# Reading the interface between a minibinder and a Tir chaperone family protein

The target was a Tir chaperone family protein from Janthinobacterium agaricidamnosum.

Target sequence: MNNTQFAYLMNALLQNLKIAAPGNLNQKVCTVNFNQQLSIHFVHHSPGFVDVICEAGILSAPNSAIVLRELLALNSLDGDAWPISVTLHNASNNLVVWSRQELAKLDVSTLLEVVRYIHAKAAMVRLHVEKTLALGEARKSSTMFRMAQLNRNVNK

Starting minibinder sequence: QKPVLFLALLFDDELYELIEKLYDVVRENKGDEAEEKLEEVLIDFFKKNPKFKGYSEEELKEFVKPMIRWAKQLFRH

The predicted pose of the binder on its target:
Amino acid sequence: MNNTQFAYLMNALLQNLKIAAPGNLNQKVCTVNFNQQLSIHFVHHSPGFVDVICEAGILSAPNSAIVLRELLALNSLDGDAWPISVTLHNASNNLVVWSRQELAKLDVSTLLEVVRYIHAKAAMVRLHVEKTLALGEARKSSTMFRMAQLNRNVNK
Amino acid sequence: QKPVLFLALLFDDELYELIEKLYDVVRENKGDEAEEKLEEVLIDFFKKNPKFKGYSEEELKEFVKPMIRWAKQLFRH
Repeated sequence: MNNTQFAYLMNALLQNLKIAAPGNLNQKVCTVNFNQQLSIHFVHHSPGFVDVICEAGILSAPNSAIVLRELLALNSLDGDAWPISVTLHNASNNLVVWSRQELAKLDVSTLLEVVRYIHAKAAMVRLHVEKTLALGEARKSSTMFRMAQLNRNVNK
Repeated sequence: QKPVLFLALLFDDELYELIEKLYDVVRENKGDEAEEKLEEVLIDFFKKNPKFKGYSEEELKEFVKPMIRWAKQLFRH
């Protein structure tokens, strides 16, 4: 019943995206690879629900506290029709953008909108992390240069 | 074995270029001016997409509101 709705929605999604369906969509997981760098995972582990999941990159050590604070703020109440969460998969240190959807209320048009929102949010998270990392590296280089200049002046 | 652990590497080039433009808008503008420019950029992008051709301007404005909020929250100074 819920497995049937999940399989129906996955087939309809794949047809809409013009992607050849696998010969067997009885699985509880469907992964769509849009290119080498973008995959969306559809996970039907809970009865009546599907989790739509996109990975948004590995959280690096520099400036991770700043990123985590900003991501927590992004998870605050914002008035969306359905919540889209940003979480850290602790074991892999991978940022994950996801939303849980109720299968009974879901049609292919809404599922496509969910996929587009998930994709856009993951893109924003990834760019934010990249820009924050670049700022952290620039700050480290400036500190090292300043210390080298200070050391040179002392030896004079 | 966990499917949620698949590694995503990068985005569609068109979406990435859009997101970089949103980043620049937030960095170059403040408050309500940034919000107005974000809306303009997003509506223009989606109007050009044939899959959104059936959307009215009011529907597009509602559709992009979450993206405006996310960009303002993430890309501020």

Every structure and binding outcome described here was computed, and none was measured.

## Helix 1 and the loop before it

The first variant put valine in place of the binder's Ile19. Its predicted effect on binding was essentially nil, so the starting design remained the reference, the design to beat. From helix 1, isoleucine had rested against the target's Ala123, Met124 and Leu127. Valine, one carbon smaller, reached the same nonpolar patch. The binder also shifted, bringing its Phe11 against target His119 and letting its Gln73 hydrogen-bond to the backbone of target Ala73.

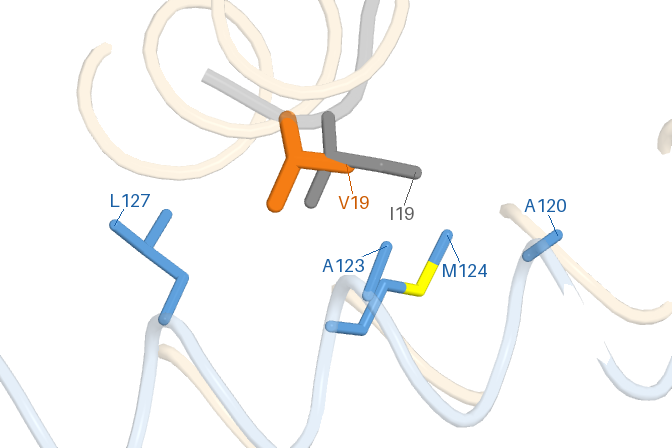
Valine in place of binder Ile19, with the old side chain in gray, the new one in orange, and target Ala120, Ala123, Met124 and Leu127 in blue. Dashes in these pictures mark polar contacts in a single prediction; the discussion ignores those that don't recur across predictions.

The variant with alanine in place of the binder's Asp12 looked like a worse binder than the reference in the prediction. This loop aspartate had only grazed target Asn35 and His119, yet with alanine the binder could not be placed reliably on the target. Such light contacts did not explain the loss. An aspartate just before a helix often stabilizes its first turn, which may have mattered here.

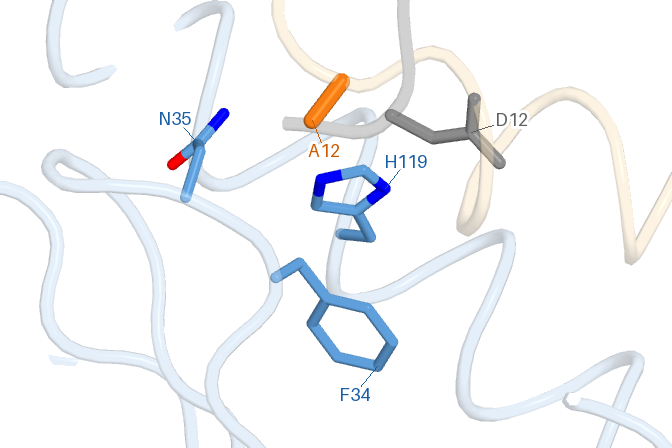
Alanine in place of binder Asp12, shown with target Phe34, Asn35 and His119.

## Helix 3 and the binder's strand

With serine in place of the binder's Trp70, binding was expected to fall far below that of the reference. The tryptophan had extended from helix 3 to lie against target Leu74, Ile84, Tyr117, Lys121 and Met124. The serine variant yielded no dependable bound structure, so its contacts were unknown. Serine was probably too short to engage these neighbours usefully.

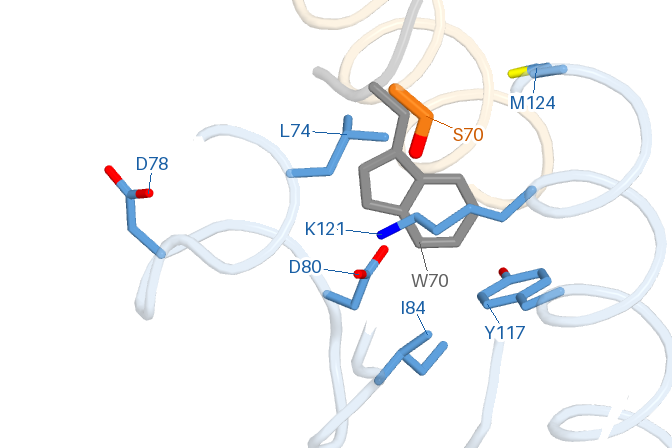
Serine in place of binder Trp70, shown with target Leu74, Asp80, Ile84, Tyr117, Lys121 and Met124.

What phenylalanine in place of the binder's Leu74 did to predicted binding was reduce it sharply. This helix 3 leucine had nestled among the target's own Leu74, Met124, Val125 and His128, with a hydrogen bond from its backbone to that histidine. With phenylalanine, the binder's position became uncertain. Both side chains are hydrophobic, so the likely difficulty was fitting a larger, rigid ring into the space.

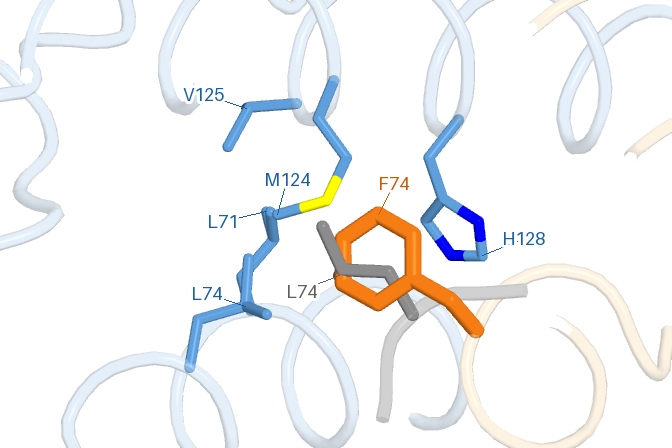
Phenylalanine in place of binder Leu74, shown with target Leu71, Leu74, Met124, Val125 and His128.

Modelled with leucine in place of its Phe6, the binder looked neither better nor worse than the reference, which was retained. Phe6, on the binder's strand, had no persistent target contact at this stage. The binder moved and the leucine brushed target Arg116, apparently too lightly to matter.

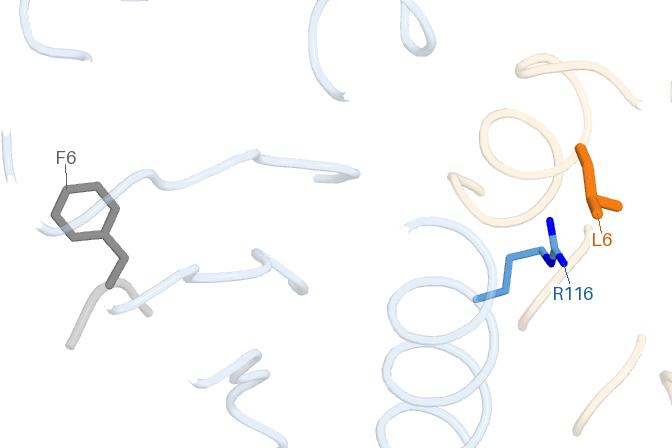
Leucine in place of binder Phe6 near target Arg116, with the old binder superimposed on the new pose.

Once alanine stood in place of the binder's Leu74, binding was expected to decrease relative to the reference. No trustworthy arrangement of the complex emerged. Alanine suits a helix, but its methyl group presumably could not fill the space leucine had occupied beside target Met124 and Val125.

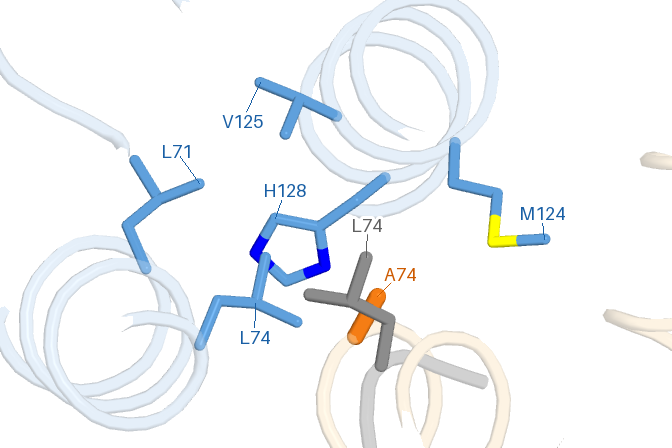
Alanine in place of binder Leu74, shown with target Leu71, Leu74, Met124, Val125 and His128.

The computed effect of serine in place of the binder's Leu74 was a large loss of binding, again without a reliable placement. Serine is both small and polar, and a hydroxyl is costly to bury without a partner, which may be why it fared worse than alanine. Together, the phenylalanine, alanine and serine variants suggested that this site selected for size and shape as well as hydrophobicity.

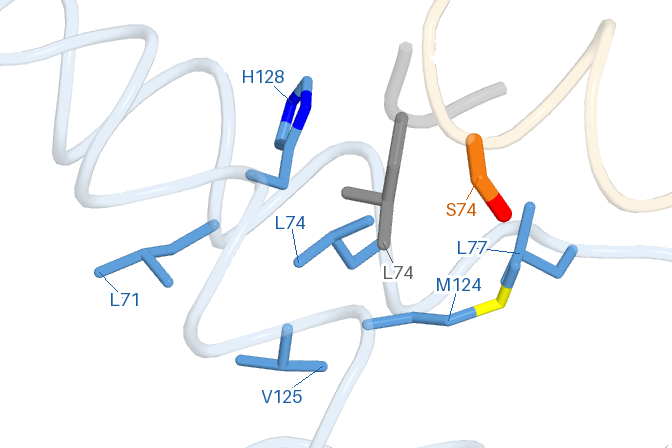
Serine in place of binder Leu74, shown with target Leu71, Leu74, Leu77, Met124, Val125 and His128.

The variant with glutamine in place of the binder's Ala8 looked level with the reference in predicted binding. Although the binder settled differently, neither residue at this strand position held a lasting contact with the target. The starting design was still the reference.

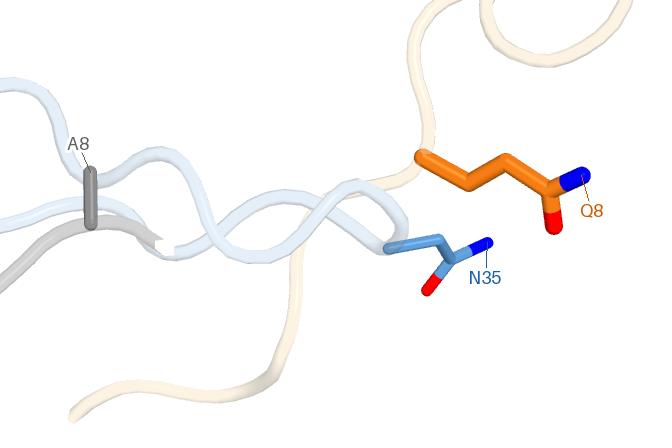
Glutamine in place of binder Ala8 near target Asn35, with the old binder superimposed on the new pose.

## Along the target helix from Glu113 to Leu127

With aspartate in place of the binder's Asn49, binding was expected to increase greatly, and this variant became the reference. The loop asparagine had lacked a steady partner, whereas aspartate formed a salt bridge with target Arg116. The two side chains are nearly the same size, which pointed to the negative charge as the useful difference. The binder also repositioned, bringing its Val4 against target Pro22 and its Phe6 against target Leu14 and Ala21, so the benefit may have extended beyond the salt bridge.

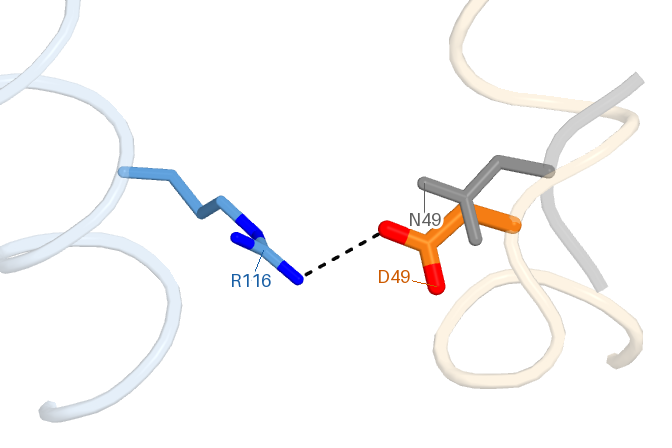
Aspartate in place of binder Asn49, shown with target Arg116.

What lysine in place of the binder's Glu20 did to modelled binding was weaken it relative to the new reference. The helix 1 glutamate had leaned on target Leu127, which lysine only skimmed. Binder Trp70 gained contact with target Asp80, including a hydrogen bond, but binder Val4 left target Pro22, and binder Phe6 lost both target Ala21 and a backbone hydrogen bond with target Asn33. The cost may thus have been partly local and partly distant.

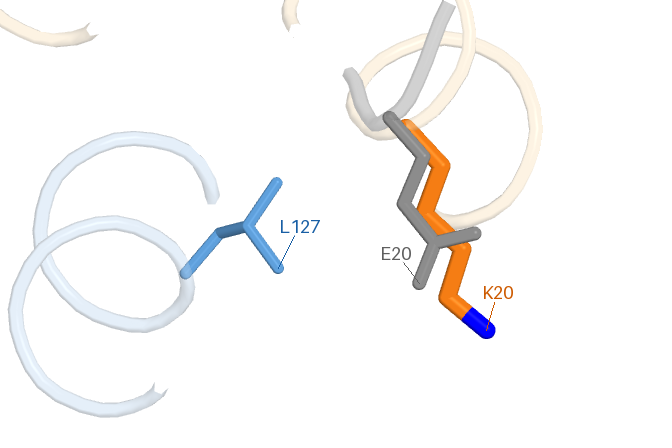
Lysine in place of binder Glu20, shown with target Leu127.

The variant with lysine in place of the binder's Glu59 looked like a better binder in the prediction and became the reference, carrying Asp49 with it. The helix 3 glutamate had made no regular target contact, while lysine just reached target Glu113. Exchanging a negative charge for a positive one near that acid plausibly helped. The contacts alone explained little, since binder Val4 and Phe6 also lost their hold on target Pro22, Leu14 and Ala21.

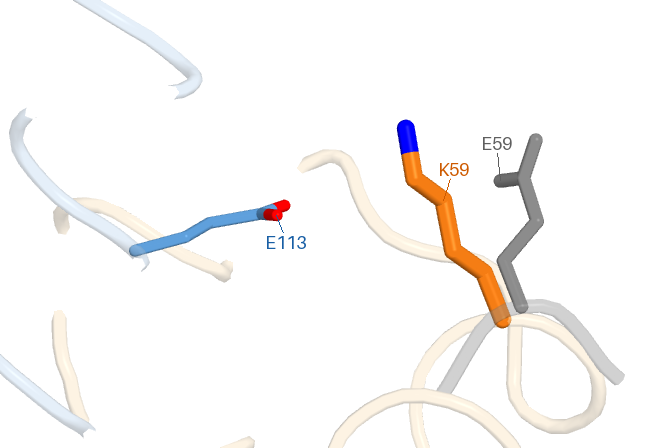
Lysine in place of binder Glu59, shown with target Glu113.

Once histidine stood in place of the binder's Phe63, binding was expected to drop steeply. This helix 3 phenylalanine had lain against target Glu113 and Tyr117, with a backbone hydrogen bond to the tyrosine. Histidine kept the Tyr117 contacts and added a hydrogen bond there, but no longer covered Glu113. Binder Lys51, Phe52 and Met67 also parted from target Asn16, Arg116 and Ala120, respectively. The added bond apparently could not repay the packing lost with a smaller, more polar ring.

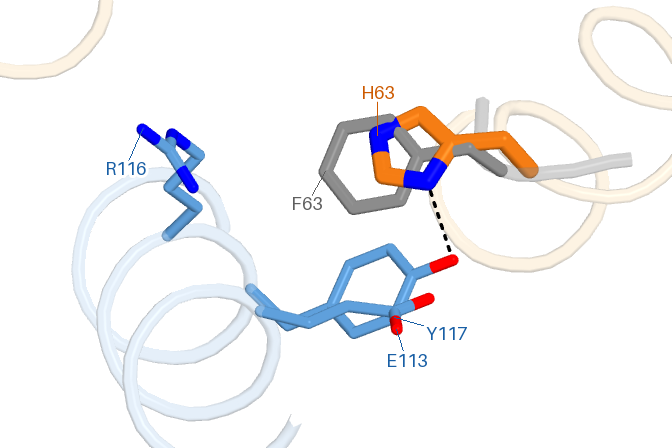
Histidine in place of binder Phe63, shown with target Glu113, Arg116 and Tyr117.

The predicted effect of asparagine in place of the binder's Trp70 was to improve binding, and Asn70 joined Asp49 and Lys59 in the reference. Asparagine gave up tryptophan's contacts with target Ile84 and Met124, stayed against target Leu74 and Lys121, and hydrogen-bonded to target Asp80 and Tyr117. Set beside the serine result, this suggested that bulk was dispensable if the side chain could reach the site's polar groups.

The binder shifted as well. Its Leu5 met target Val29 and its Phe6 met target Leu14 and Pro22, while its Asp12, Leu15 and Lys51 lost packing against target Asn35, Ala123 and Asn16, respectively.

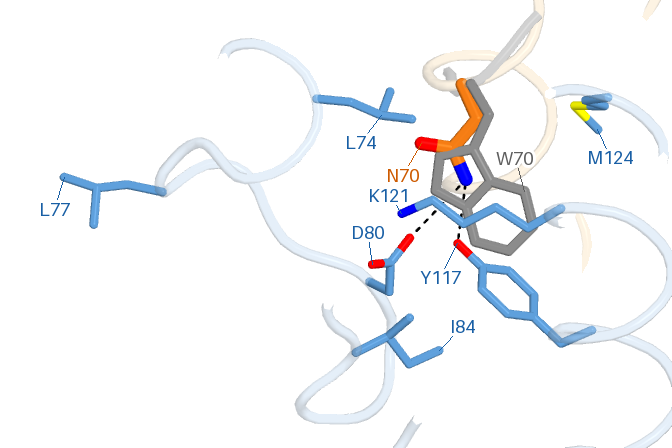
Asparagine in place of binder Trp70, shown with target Leu74, Asp80, Ile84, Tyr117, Lys121 and Met124.

## The start of helix 1 and the loop around Lys51

The variant with lysine in place of the binder's Asp13 was modelled as a far worse binder than the reference. Early in helix 1, the aspartate had hydrogen-bonded to target Asn35, whereas lysine found no stable partner. Binder Phe11 and Asp12 gained contacts with target Arg116 and Asn35, but binder Leu5 left target Val29, and binder Phe6 lost its backbone hydrogen bonds to target Val29 and Thr31. Aspartate can accept a side-chain hydrogen bond where lysine cannot, and that link may have helped hold the nearby strand in position.

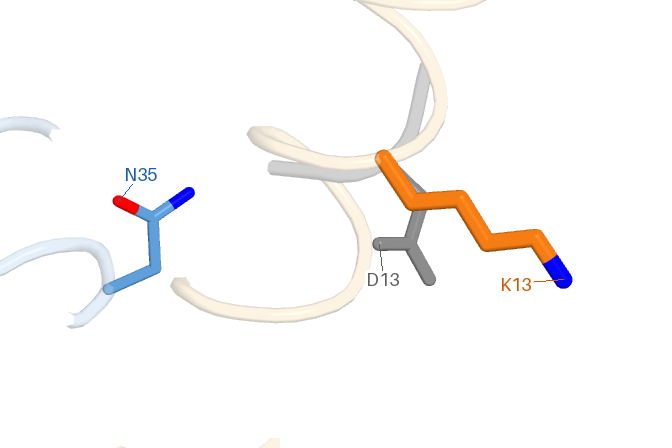
Lysine in place of binder Asp13, shown with target Asn35.

With serine in place of the binder's Lys51, binding was expected to decline. Both loop residues touched target Leu112, so the local contact offered no explanation. Farther away, binder Asp12 gained hydrogen bonds to the backbone of target Asn35 and Gln36, while binder Leu5, Phe6 and Leu7 lost contacts along target Val29 and Thr31. A loosened strand was again a possible cause.

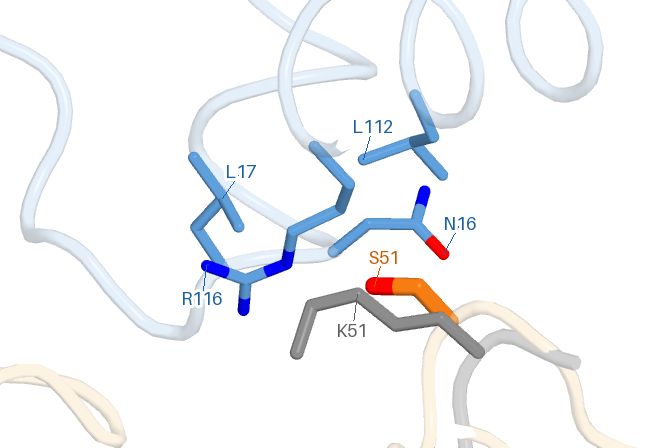
Serine in place of binder Lys51, shown with target Asn16, Leu17, Leu112 and Arg116.

What glutamate in place of the binder's Tyr16 did to computed binding was reduce it. The helix 1 tyrosine had spread across target Asn35, Leu38, His119 and Ala123 and hydrogen-bonded to His119. Glutamate instead made a hydrogen bond to Asn35 and a salt bridge with target Arg126. Among other changes, binder Asp12 gained a backbone bond with target Phe34, and binder Leu10 lost one with target Asn35. Unlike the salt bridge from Asp49, this one came at the expense of a well-seated ring, which was probably worth more.

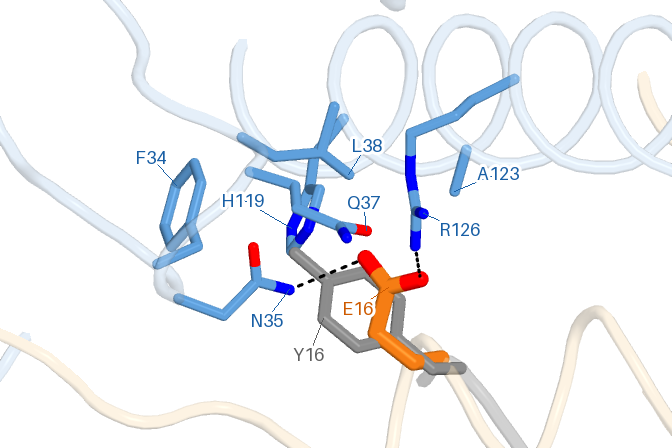
Glutamate in place of binder Tyr16, shown with target Asn35, Leu38, His119, Ala123 and Arg126.

The variant with tryptophan in place of the binder's Phe52 looked weaker than the reference in the prediction. Either ring at this loop position sat against target Glu113 and Arg116, so the larger one found no new partner. Binder Phe46 gained contact with Arg116, while binder Leu9 and Ile19 lost target Gln36 and Ala120. The extra bulk may have disturbed the fit elsewhere.

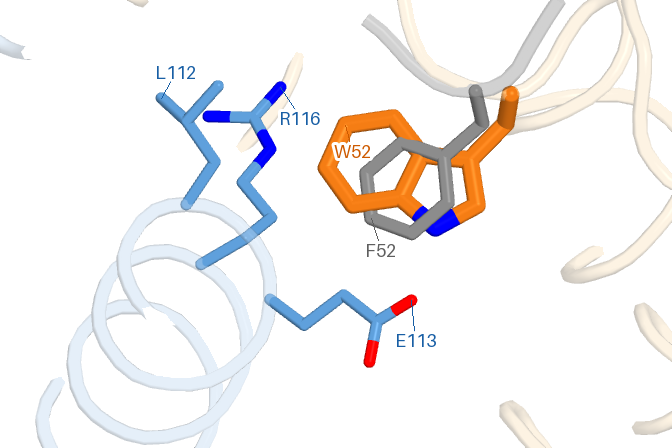
Tryptophan in place of binder Phe52, shown with target Leu112, Glu113 and Arg116.

## Facing target Ala120 and Tyr117

When valine was put in place of the binder's Ile19 again, now alongside Asp49, Lys59 and Asn70, binding was expected to decrease. In this reference, isoleucine reached target Ala120 as well as Ala123, Met124 and Leu127, and valine kept all but Ala120. Binder Asp12, Asp13 and Leu15 gained contacts, while strand residues Phe6 and Leu9 lost some. The same replacement had been neutral in the starting design, perhaps because Ile19 then had no Ala120 contact to lose. A result on one background need not hold on another.

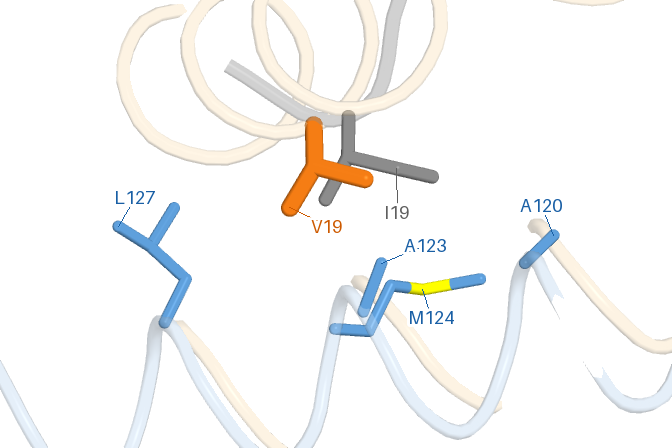
Valine in place of binder Ile19, shown with target Ala120, Ala123, Met124 and Leu127.

The predicted effect of glycine in place of the binder's Pro66 was a large reduction in binding. The helix 3 proline had pressed against target Tyr117, to which glycine offered only a backbone hydrogen bond. The binder moved, and its Phe11, Glu20 and Tyr23 gained contacts with target His119, Lys131 and His128, while its strand lost contacts with target Val29 and Thr31. Glycine removes a packing surface and makes the backbone more flexible, and either could have contributed.

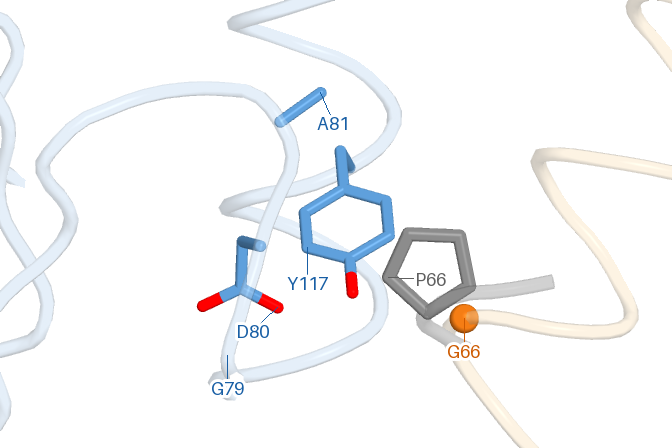
Glycine in place of binder Pro66, shown with target Gly79, Asp80, Ala81 and Tyr117.

## The whole interface

The best design carried aspartate in place of Asn49, lysine in place of Glu59 and asparagine in place of Trp70. It was predicted to bind far better than the starting design, and its interface was modelled with confidence.

Final minibinder sequence: QKPVLFLALLFDDELYELIEKLYDVVRENKGDEAEEKLEEVLIDFFKKDPKFKGYSEEKLKEFVKPMIRNAKQLFRH

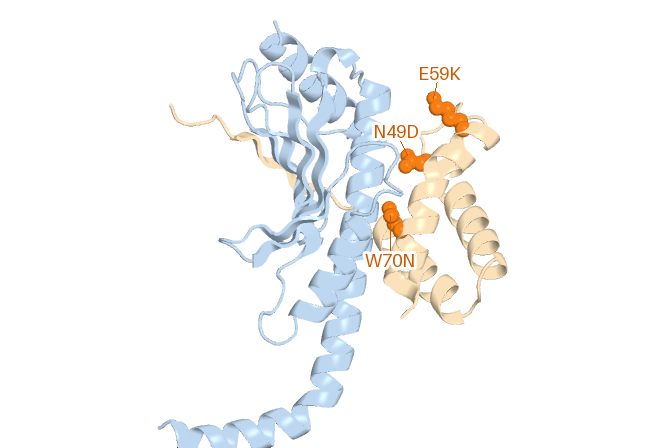
The final complex, with the target in pale blue, the binder in pale orange, and side chains that differ from the start as orange spheres.

The predictions favored a binder that covered the target helix around Tyr117 to His128 with closely fitted, largely nonpolar side chains: Tyr16 and Ile19 from helix 1, and Phe63, Pro66 and Leu74 from helix 3. In the binder's loop, Lys51 was preferred to serine and Phe52 to tryptophan. Around this core, the favored polar residues were an aspartate at binder position 49 facing target Arg116, a lysine at 59 near target Glu113, and an asparagine at 70 reaching target Asp80 and Tyr117.

The predictions also favored keeping binder Asp12 and Asp13 beside target Asn35, and binder Glu20 against target Leu127. In the final model, binder Phe6, Ala8 and Leu10 paired backbone to backbone with the target from Val29 to Asn35. Several variants with weaker predicted binding lost part of that pairing, so it appeared worth preserving. The changes to avoid were shrinking or enlarging the binder's Leu74, cutting position 70 down to serine or 66 to glycine, reversing the charge at 13 or 20, and trading the aromatic packing at 16 or 63 for a new polar bond.